# Fitting a minibinder to the mixed surface of a DjlA domain

A site that mixes nonpolar side chains with acids and bases poses an awkward problem: a binder must cover the greasy parts without stranding charges away from water. Here that site belongs to a Spirosoma co-chaperone DjlA N-terminal domain-containing protein, and the binder has 71 residues. All structures and binding effects below come from computation, and none has been measured.

Target: MAVQDLYMGLGALAYAVAKADGQLHSAESRAIRELLEAEPFGDVARCAFTLKEFHNDSPEEAYQFALRYFEANKRFLDRQRKFHFLRIAHTIADSHNDISDCERALLDRLKADLETL

Starting binder: MSKEEIAKEAKEVLEEAKKLPPISEKERDAVETAEDFLVNLPTSEDETKLRALKELIKFLRKMIEERRRRR

Predicted complex (target, then binder):
Amino acid sequence: MAVQDLYMGLGALAYAVAKADGQLHSAESRAIRELLEAEPFGDVARCAFTLKEFHNDSPEEAYQFALRYFEANKRFLDRQRKFHFLRIAHTIADSHNDISDCERALLDRLKADLETL
Amino acid sequence: MSKEEIAKEAKEVLEEAKKLPPISEKERDAVETAEDFLVNLPTSEDETKLRALKELIKFLRKMIEERRRRR
Repeated sequence: MAVQDLYMGLGALAYAVAKADGQLHSAESRAIRELLEAEPFGDVARCAFTLKEFHNDSPEEAYQFALRYFEANKRFLDRQRKFHFLRIAHTIADSHNDISDCERALLDRLKADLETL
Repeated sequence: MSKEEIAKEAKEVLEEAKKLPPISEKERDAVETAEDFLVNLPTSEDETKLRALKELIKFLRKMIEERRRRR
């Protein structure tokens, strides 16, 4: 149990947001991995993202994976980190097109779920 | 499985994966990610990275077997 495990969650979350409308193109995938690399444990986040891509998980499976990691490590998930992760998710949703209804619903859900941790 | 055993298995699987003809972008990204972890596998105390590498190894093996079967 370690702060790095939050970043397994972050990578899966990034995948869930990116895949929310059913499509994830290679250029988007590359941009997201670059975004994740900027994080303190970006290699962990990138790995989780790549594993979800390879598995072709549904957005819901990846989202639940992320929540399990956030909950298990919530003592390291302070308000600033919650806000930062939410901001990263919003950046991904905005990255290539207008935010879809699916992405918006997921972001609203993420905000509510993070507030209850 | 020890860090050394994981690293040895990863090297073998990566060498085999690289011998396959052009792979999809997703498959290439998986190979590159695994390589990065292998290069940066400094201590056994980084259990999150070791778990992630073990999962990547499993998927690379499935990829290799699927591609061989399709030939």

Each variant is built on and compared with the baseline, the best design so far. The starting binder has no reliable placement on the target.

## Helix 3 and its neighbours

R28H/R51L/E55M ranks lower than the start. It replaces charged side chains on helices 2 and 3, but neither design docks convincingly, so contacts cannot explain the drop.

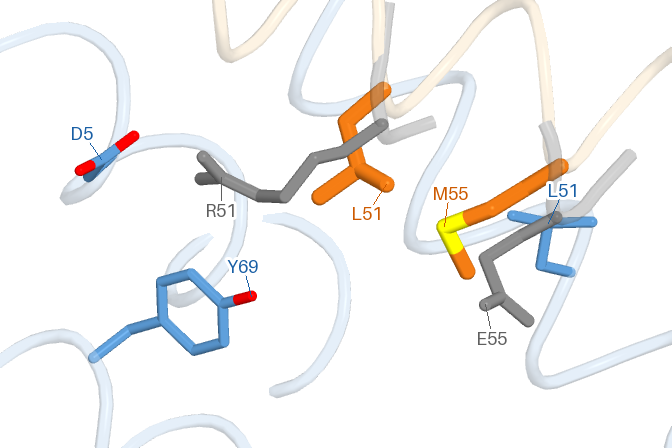
E55M and R51L near target Asp5, Leu51 and Tyr69, with old side chains gray, new ones orange and target residues blue. These views use one predicted model apiece and draw its polar contacts as dashes; only those that persist from model to model count as bonds in the text.

With F59L, computed binding goes up sharply, making this the baseline. The binder now has a defined placement, with Leu59 of helix 3 against target Leu51 and Phe54. Leucine plausibly fits where a rigid ring is too bulky.

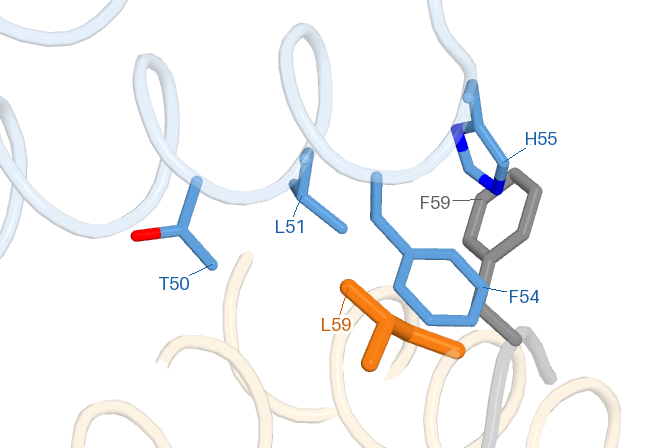
F59L beside target Thr50, Leu51, Phe54 and His55.

## Helix 2 and the following loop

A30R/D46N/K49E ranks far lower and loses that placement. In the baseline, loop residue Asp46 hydrogen-bonds to target Gln4, Lys49 pairs with target Asp43, and Ala30 grazes target Thr50 and Phe54. Charge reversal at 49 and crowding at 30 are both suspects.

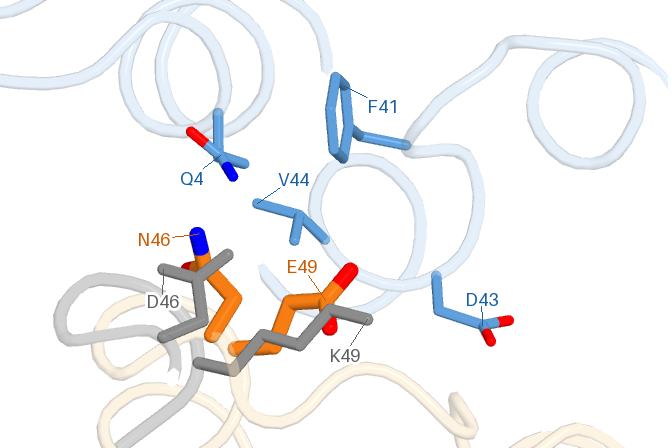
K49E and D46N near target Gln4, Asp43 and Val44.

D29E/A30Y/D46Y is expected to reduce affinity. Glu29 gains salt bridges to target Arg30 and Arg33, and Tyr30 covers target Thr50 and Phe54. However, Tyr46 gives up the hydrogen bond to target Gln4, and binder Leu59 leaves target Leu51. These losses may outweigh the gains.

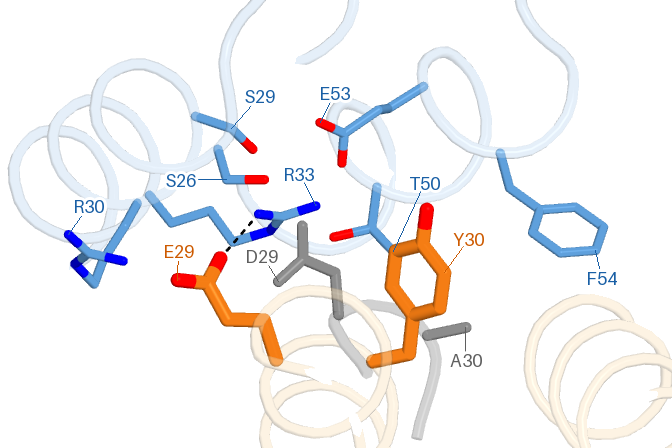
D29E and A30Y with target Arg30, Arg33, Thr50 and Phe54.

Computed binding goes down with D36E alone. This helix 2 acid keeps its salt bridge to target Arg46, but the longer side chain also approaches target Asp43, probably adding repulsion.

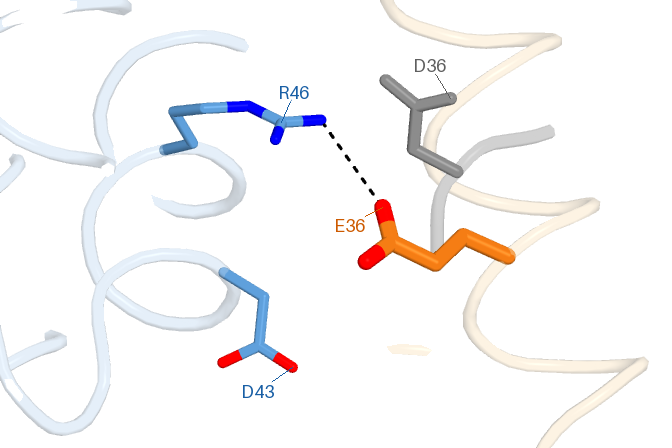
D36E beside target Asp43 and Arg46.

D29T/T33N/F37H/E55L ranks much lower, with no dependable docking. Baseline Thr33 rests on target Cys47 and hydrogen-bonds to target Thr50, while Phe37 lies over target Asp43 and Val44. More polar replacements may spoil this packing, though no edit is isolated.

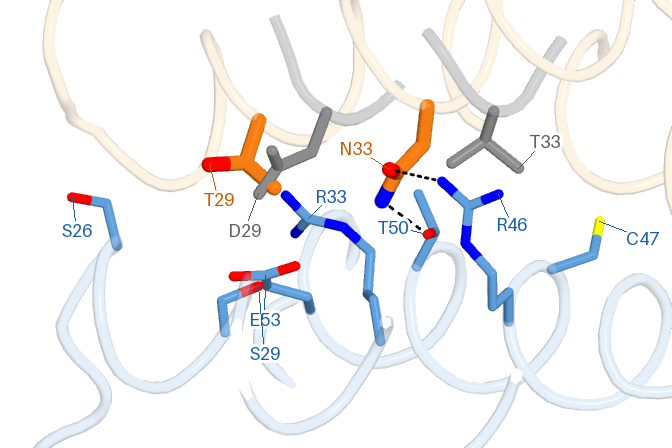
T33N and D29T near target Arg33, Cys47, Thr50 and Glu53.

For D29E/F37L/A52I/L59F, computed binding goes down steeply and the placement becomes uncertain. Restoring Phe59 removes the leucine that meets target Leu51 and Phe54, a likely cause given the earlier single edit. Enlarging Ala52 beside target Cys47 could also contribute.

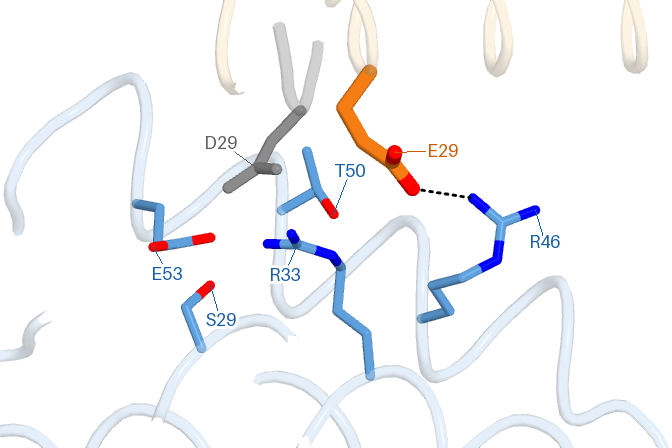
D29E among target Arg33, Arg46, Thr50 and Glu53.

K26R/D29Y/A30G/E55I is expected to reduce affinity greatly, and no clear complex emerges. The edits replace Lys26, which lies along target Glu53 and Phe54, and Glu55, which touches target Leu51. Glycine may also destabilize helix 2, but the effects cannot be separated.

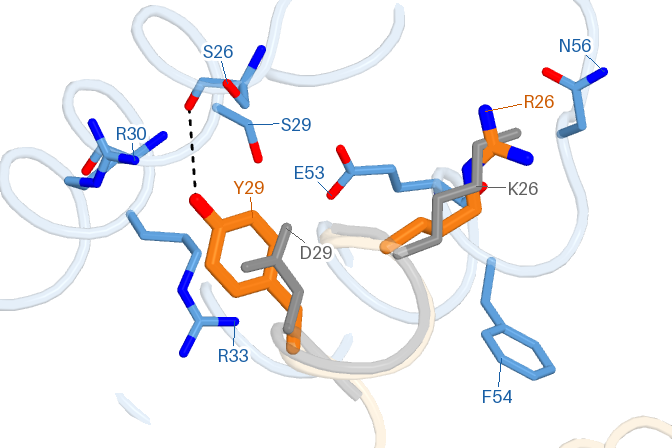
D29Y and K26R near target Arg30, Arg33, Glu53 and Phe54.

E25D/T33I/D36E/F37L ranks higher, and all four helix 2 edits carry forward. Position 25 swaps a contact with target Ser26 for a salt bridge to target Arg30. Ile33 gives up threonine's hydrogen bond and sits against target Arg46 and Cys47, while Leu37 keeps target Asp43 and exchanges target Val44 for Cys47. Binder Asn40 also gains a hydrogen bond to target Asp43. Since D36E alone ranks lower, the new ion pair and nonpolar cover around the cysteine may be compensating for it.

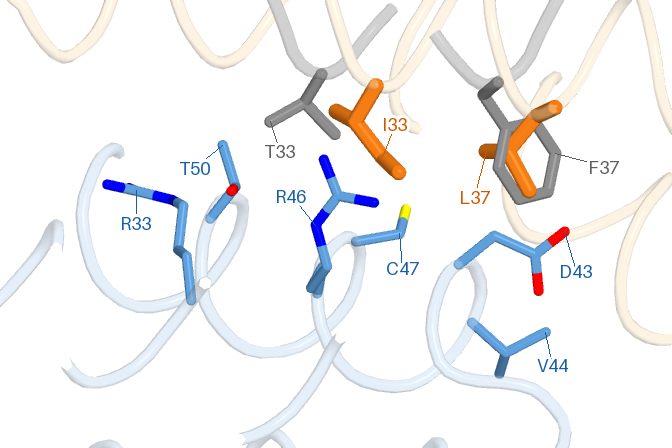
T33I and F37L with target Asp43, Val44, Arg46 and Cys47.

D29N leaves computed binding about level, so Asp29 stays. Its salt bridge to target Arg33 becomes a hydrogen bond, and binder Ile33 and Leu56 gain packing. The charge at 29 appears dispensable when a polar contact remains.

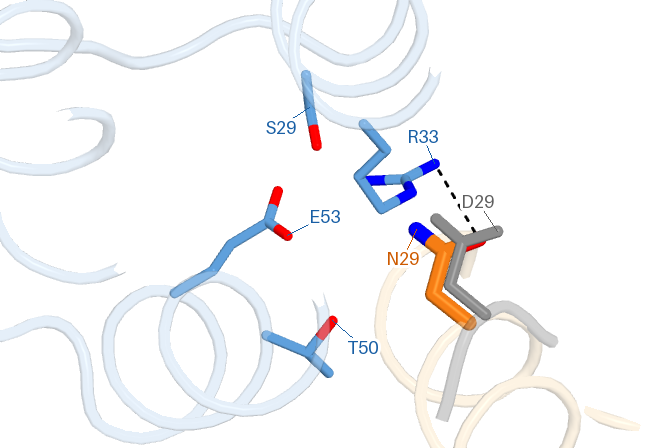
D29N near target Ser29, Arg33 and Glu53.

## The loop, the start of helix 3 and the central patch

D46R ranks lower. The binder's new arginine touches target Ala2 but lacks aspartate's hydrogen bond to target Gln4. Tyrosine loses that bond too, suggesting that this loop position suits a short polar side chain.

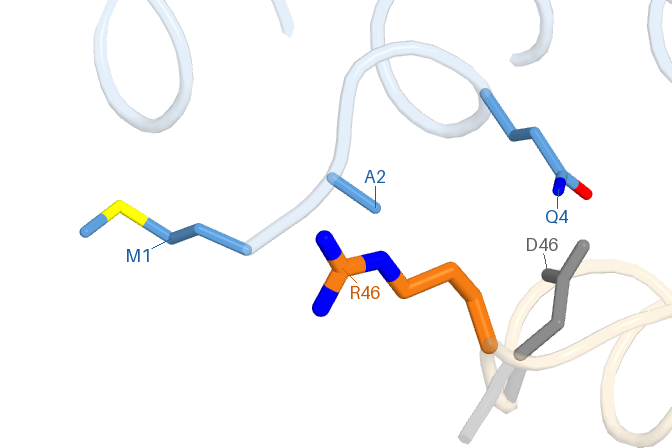
D46R beside target Met1, Ala2 and Gln4.

I33L is expected to reduce affinity. Leucine still meets target Arg46 and Cys47 and adds target Asp43, but binder Leu37 loses its contact with the cysteine. Moving the branch point one carbon outward seems to disturb neighbouring packing.

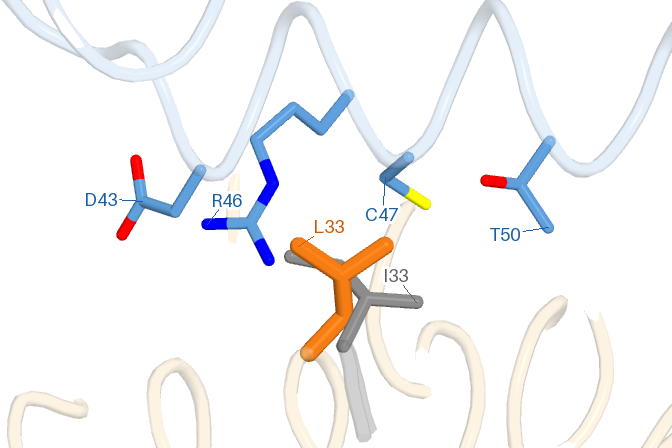
I33L with target Asp43, Arg46, Cys47 and Thr50.

Computed binding goes up with K49Y, which joins the baseline. Early in helix 3, tyrosine replaces lysine's salt bridge to target Asp43 with a hydrogen bond, keeps target Val44 and trades target Gln4 for Phe41. Binder Leu59 also regains target Leu51. The ring probably offers broader packing while still giving the acid a polar partner.

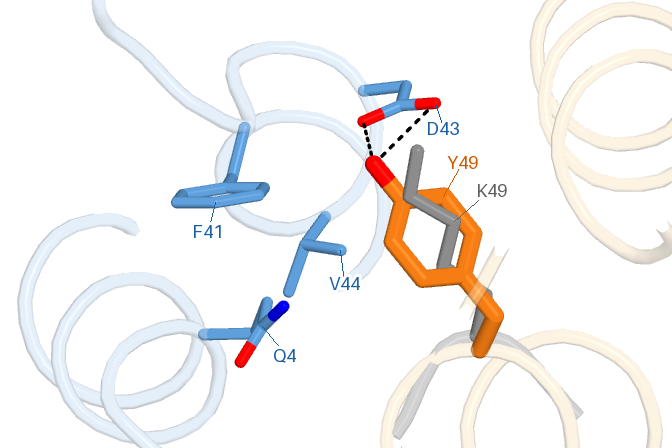
K49Y near target Gln4, Phe41, Asp43 and Val44.

Repeated on the Tyr49 baseline, I33L ranks far lower. Here isoleucine reaches target Arg46, Cys47 and Thr50, whereas leucine misses the threonine. Both comparisons suggest that shape matters at 33, since the isomers are similarly hydrophobic.

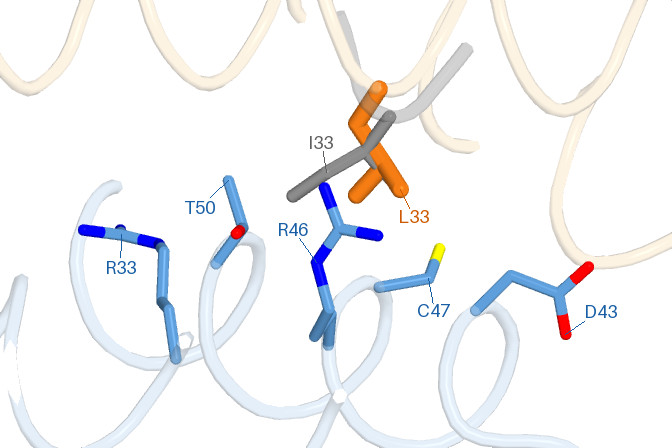
I33L among target Arg33, Arg46, Cys47 and Thr50.

A17I/D46N is expected to enhance affinity, and both edits are kept. Asn46 preserves the hydrogen bond to target Gln4 and the contact with target Ala2. Position 17, on helix 1, has no lasting target contact before or after, and binder Tyr49 loses target Phe41. The contacts do not explain the gain, which might reflect internal packing or the removed charge.

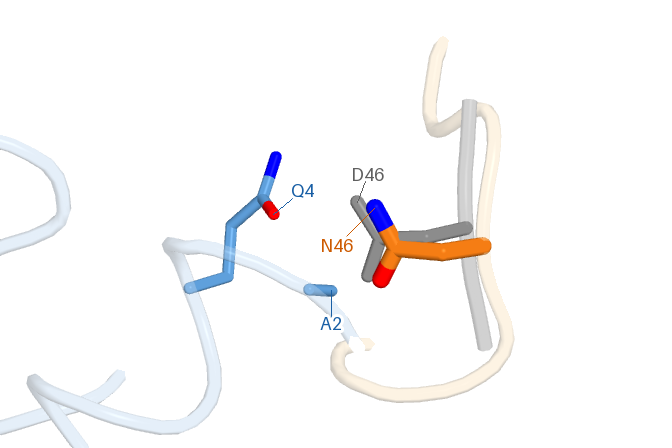
D46N beside target Ala2 and Gln4.

## Along helices 2 and 3

With E27I/N46Q/Y49R/A52E, computed binding goes down heavily and docking is unreliable. The variant alters the binder's hydrogen-bonding residues at 46 and 49. It also puts an acid where Ala52 only brushes target Met8 and Cys47, probably a poor place for charge, though any of the edits could be responsible.

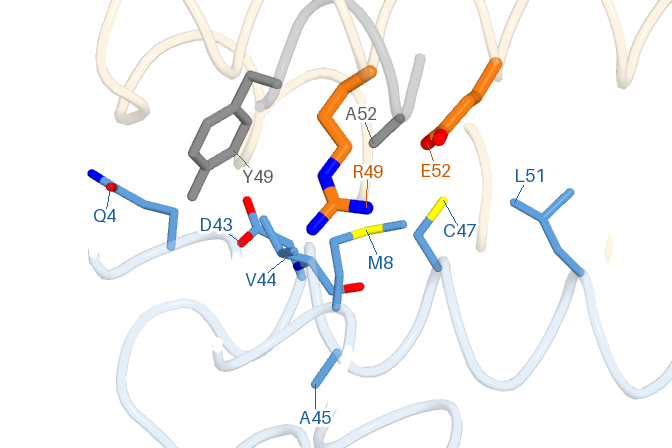
Y49R and A52E overlaid on the earlier design's pose, near target Met8, Asp43, Val44 and Cys47.

I23R/L56M/M63I ranks higher and becomes the baseline. Where Leu56 touches target Cys47, Met56 spans target Cys47 and Leu51. Ile63 reaches target Phe54, which Met63 does not steadily contact, and loop position 23 remains without a steady partner. More continuous nonpolar packing along helix 3 is a reasonable explanation, with the credit undivided.

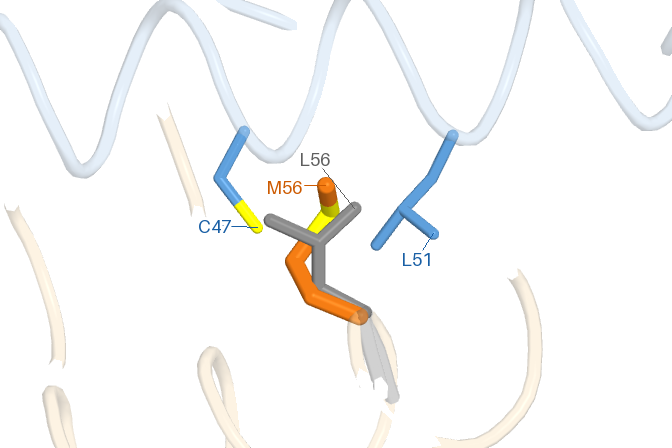
L56M beside target Cys47 and Leu51.

K26Y/Y49N/R51W/L59I is expected to reduce affinity severely, leaving no trustworthy placement. Tryptophan cannot keep binder Arg51's salt bridge to target Asp5, and Asn49 lacks the ring that covers target Val44. Positions 26 and 59 both meet target Phe54 in the baseline, so several supports may fail together.

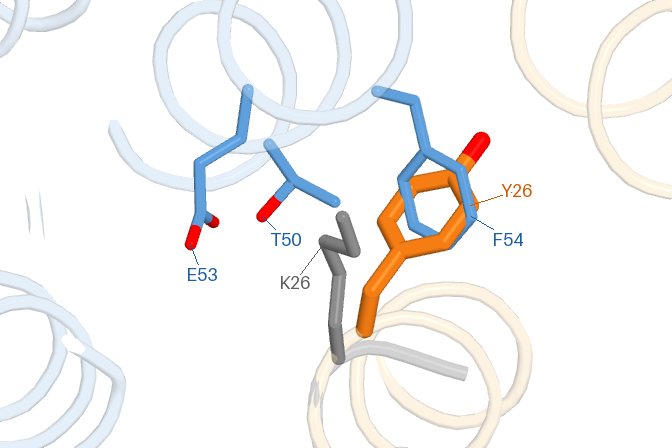
K26Y overlaid on the earlier design's pose, near target Thr50, Glu53 and Phe54.

## The whole interface

The best design is the baseline reached with I23R/L56M/M63I. It ranks far higher than the start, has a confidently predicted interface, and altogether carries A17I/I23R/E25D/T33I/D36E/F37L/D46N/K49Y/L56M/F59L/M63I.

Final binder: MSKEEIAKEAKEVLEEIKKLPPRSDKERDAVEIAEELLVNLPTSENETYLRALKEMIKLLRKIIEERRRRR

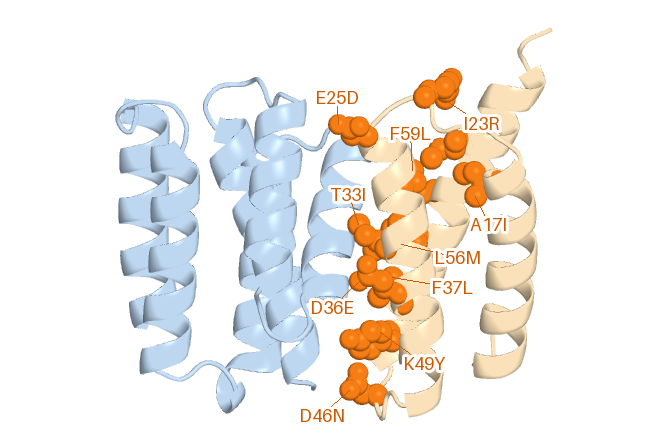
The final complex, with the target pale blue, the binder pale orange and side chains that differ from the start as orange spheres.

The predictions favor a closely fitted nonpolar centre over target Cys47, Thr50, Leu51 and Phe54. On the binder, single edits support leucine over phenylalanine at 59 and isoleucine over leucine at 33. Leu37, Met56 and Ile63 extend that surface, though their support comes from combined edits, and Ala30 stays small against target Phe54.

Around this centre, they favor matched polar partners. Binder Tyr49 combines packing with a hydrogen bond to target Asp43, and a short Asn or Asp at 46 bonds to target Gln4. Binder Asp25, Asp29 and Glu36 pair with target Arg30, Arg33 and Arg46 respectively, although asparagine serves about equally at 29. Binder Thr48 and Arg51 engage target Asp5.

The predictions argue against long side chains at binder position 46, against lengthening the acid at 36 on its own, and against treating hydrophobic residues as interchangeable. An added contact is worth judging by what the rest of the interface loses to make room for it.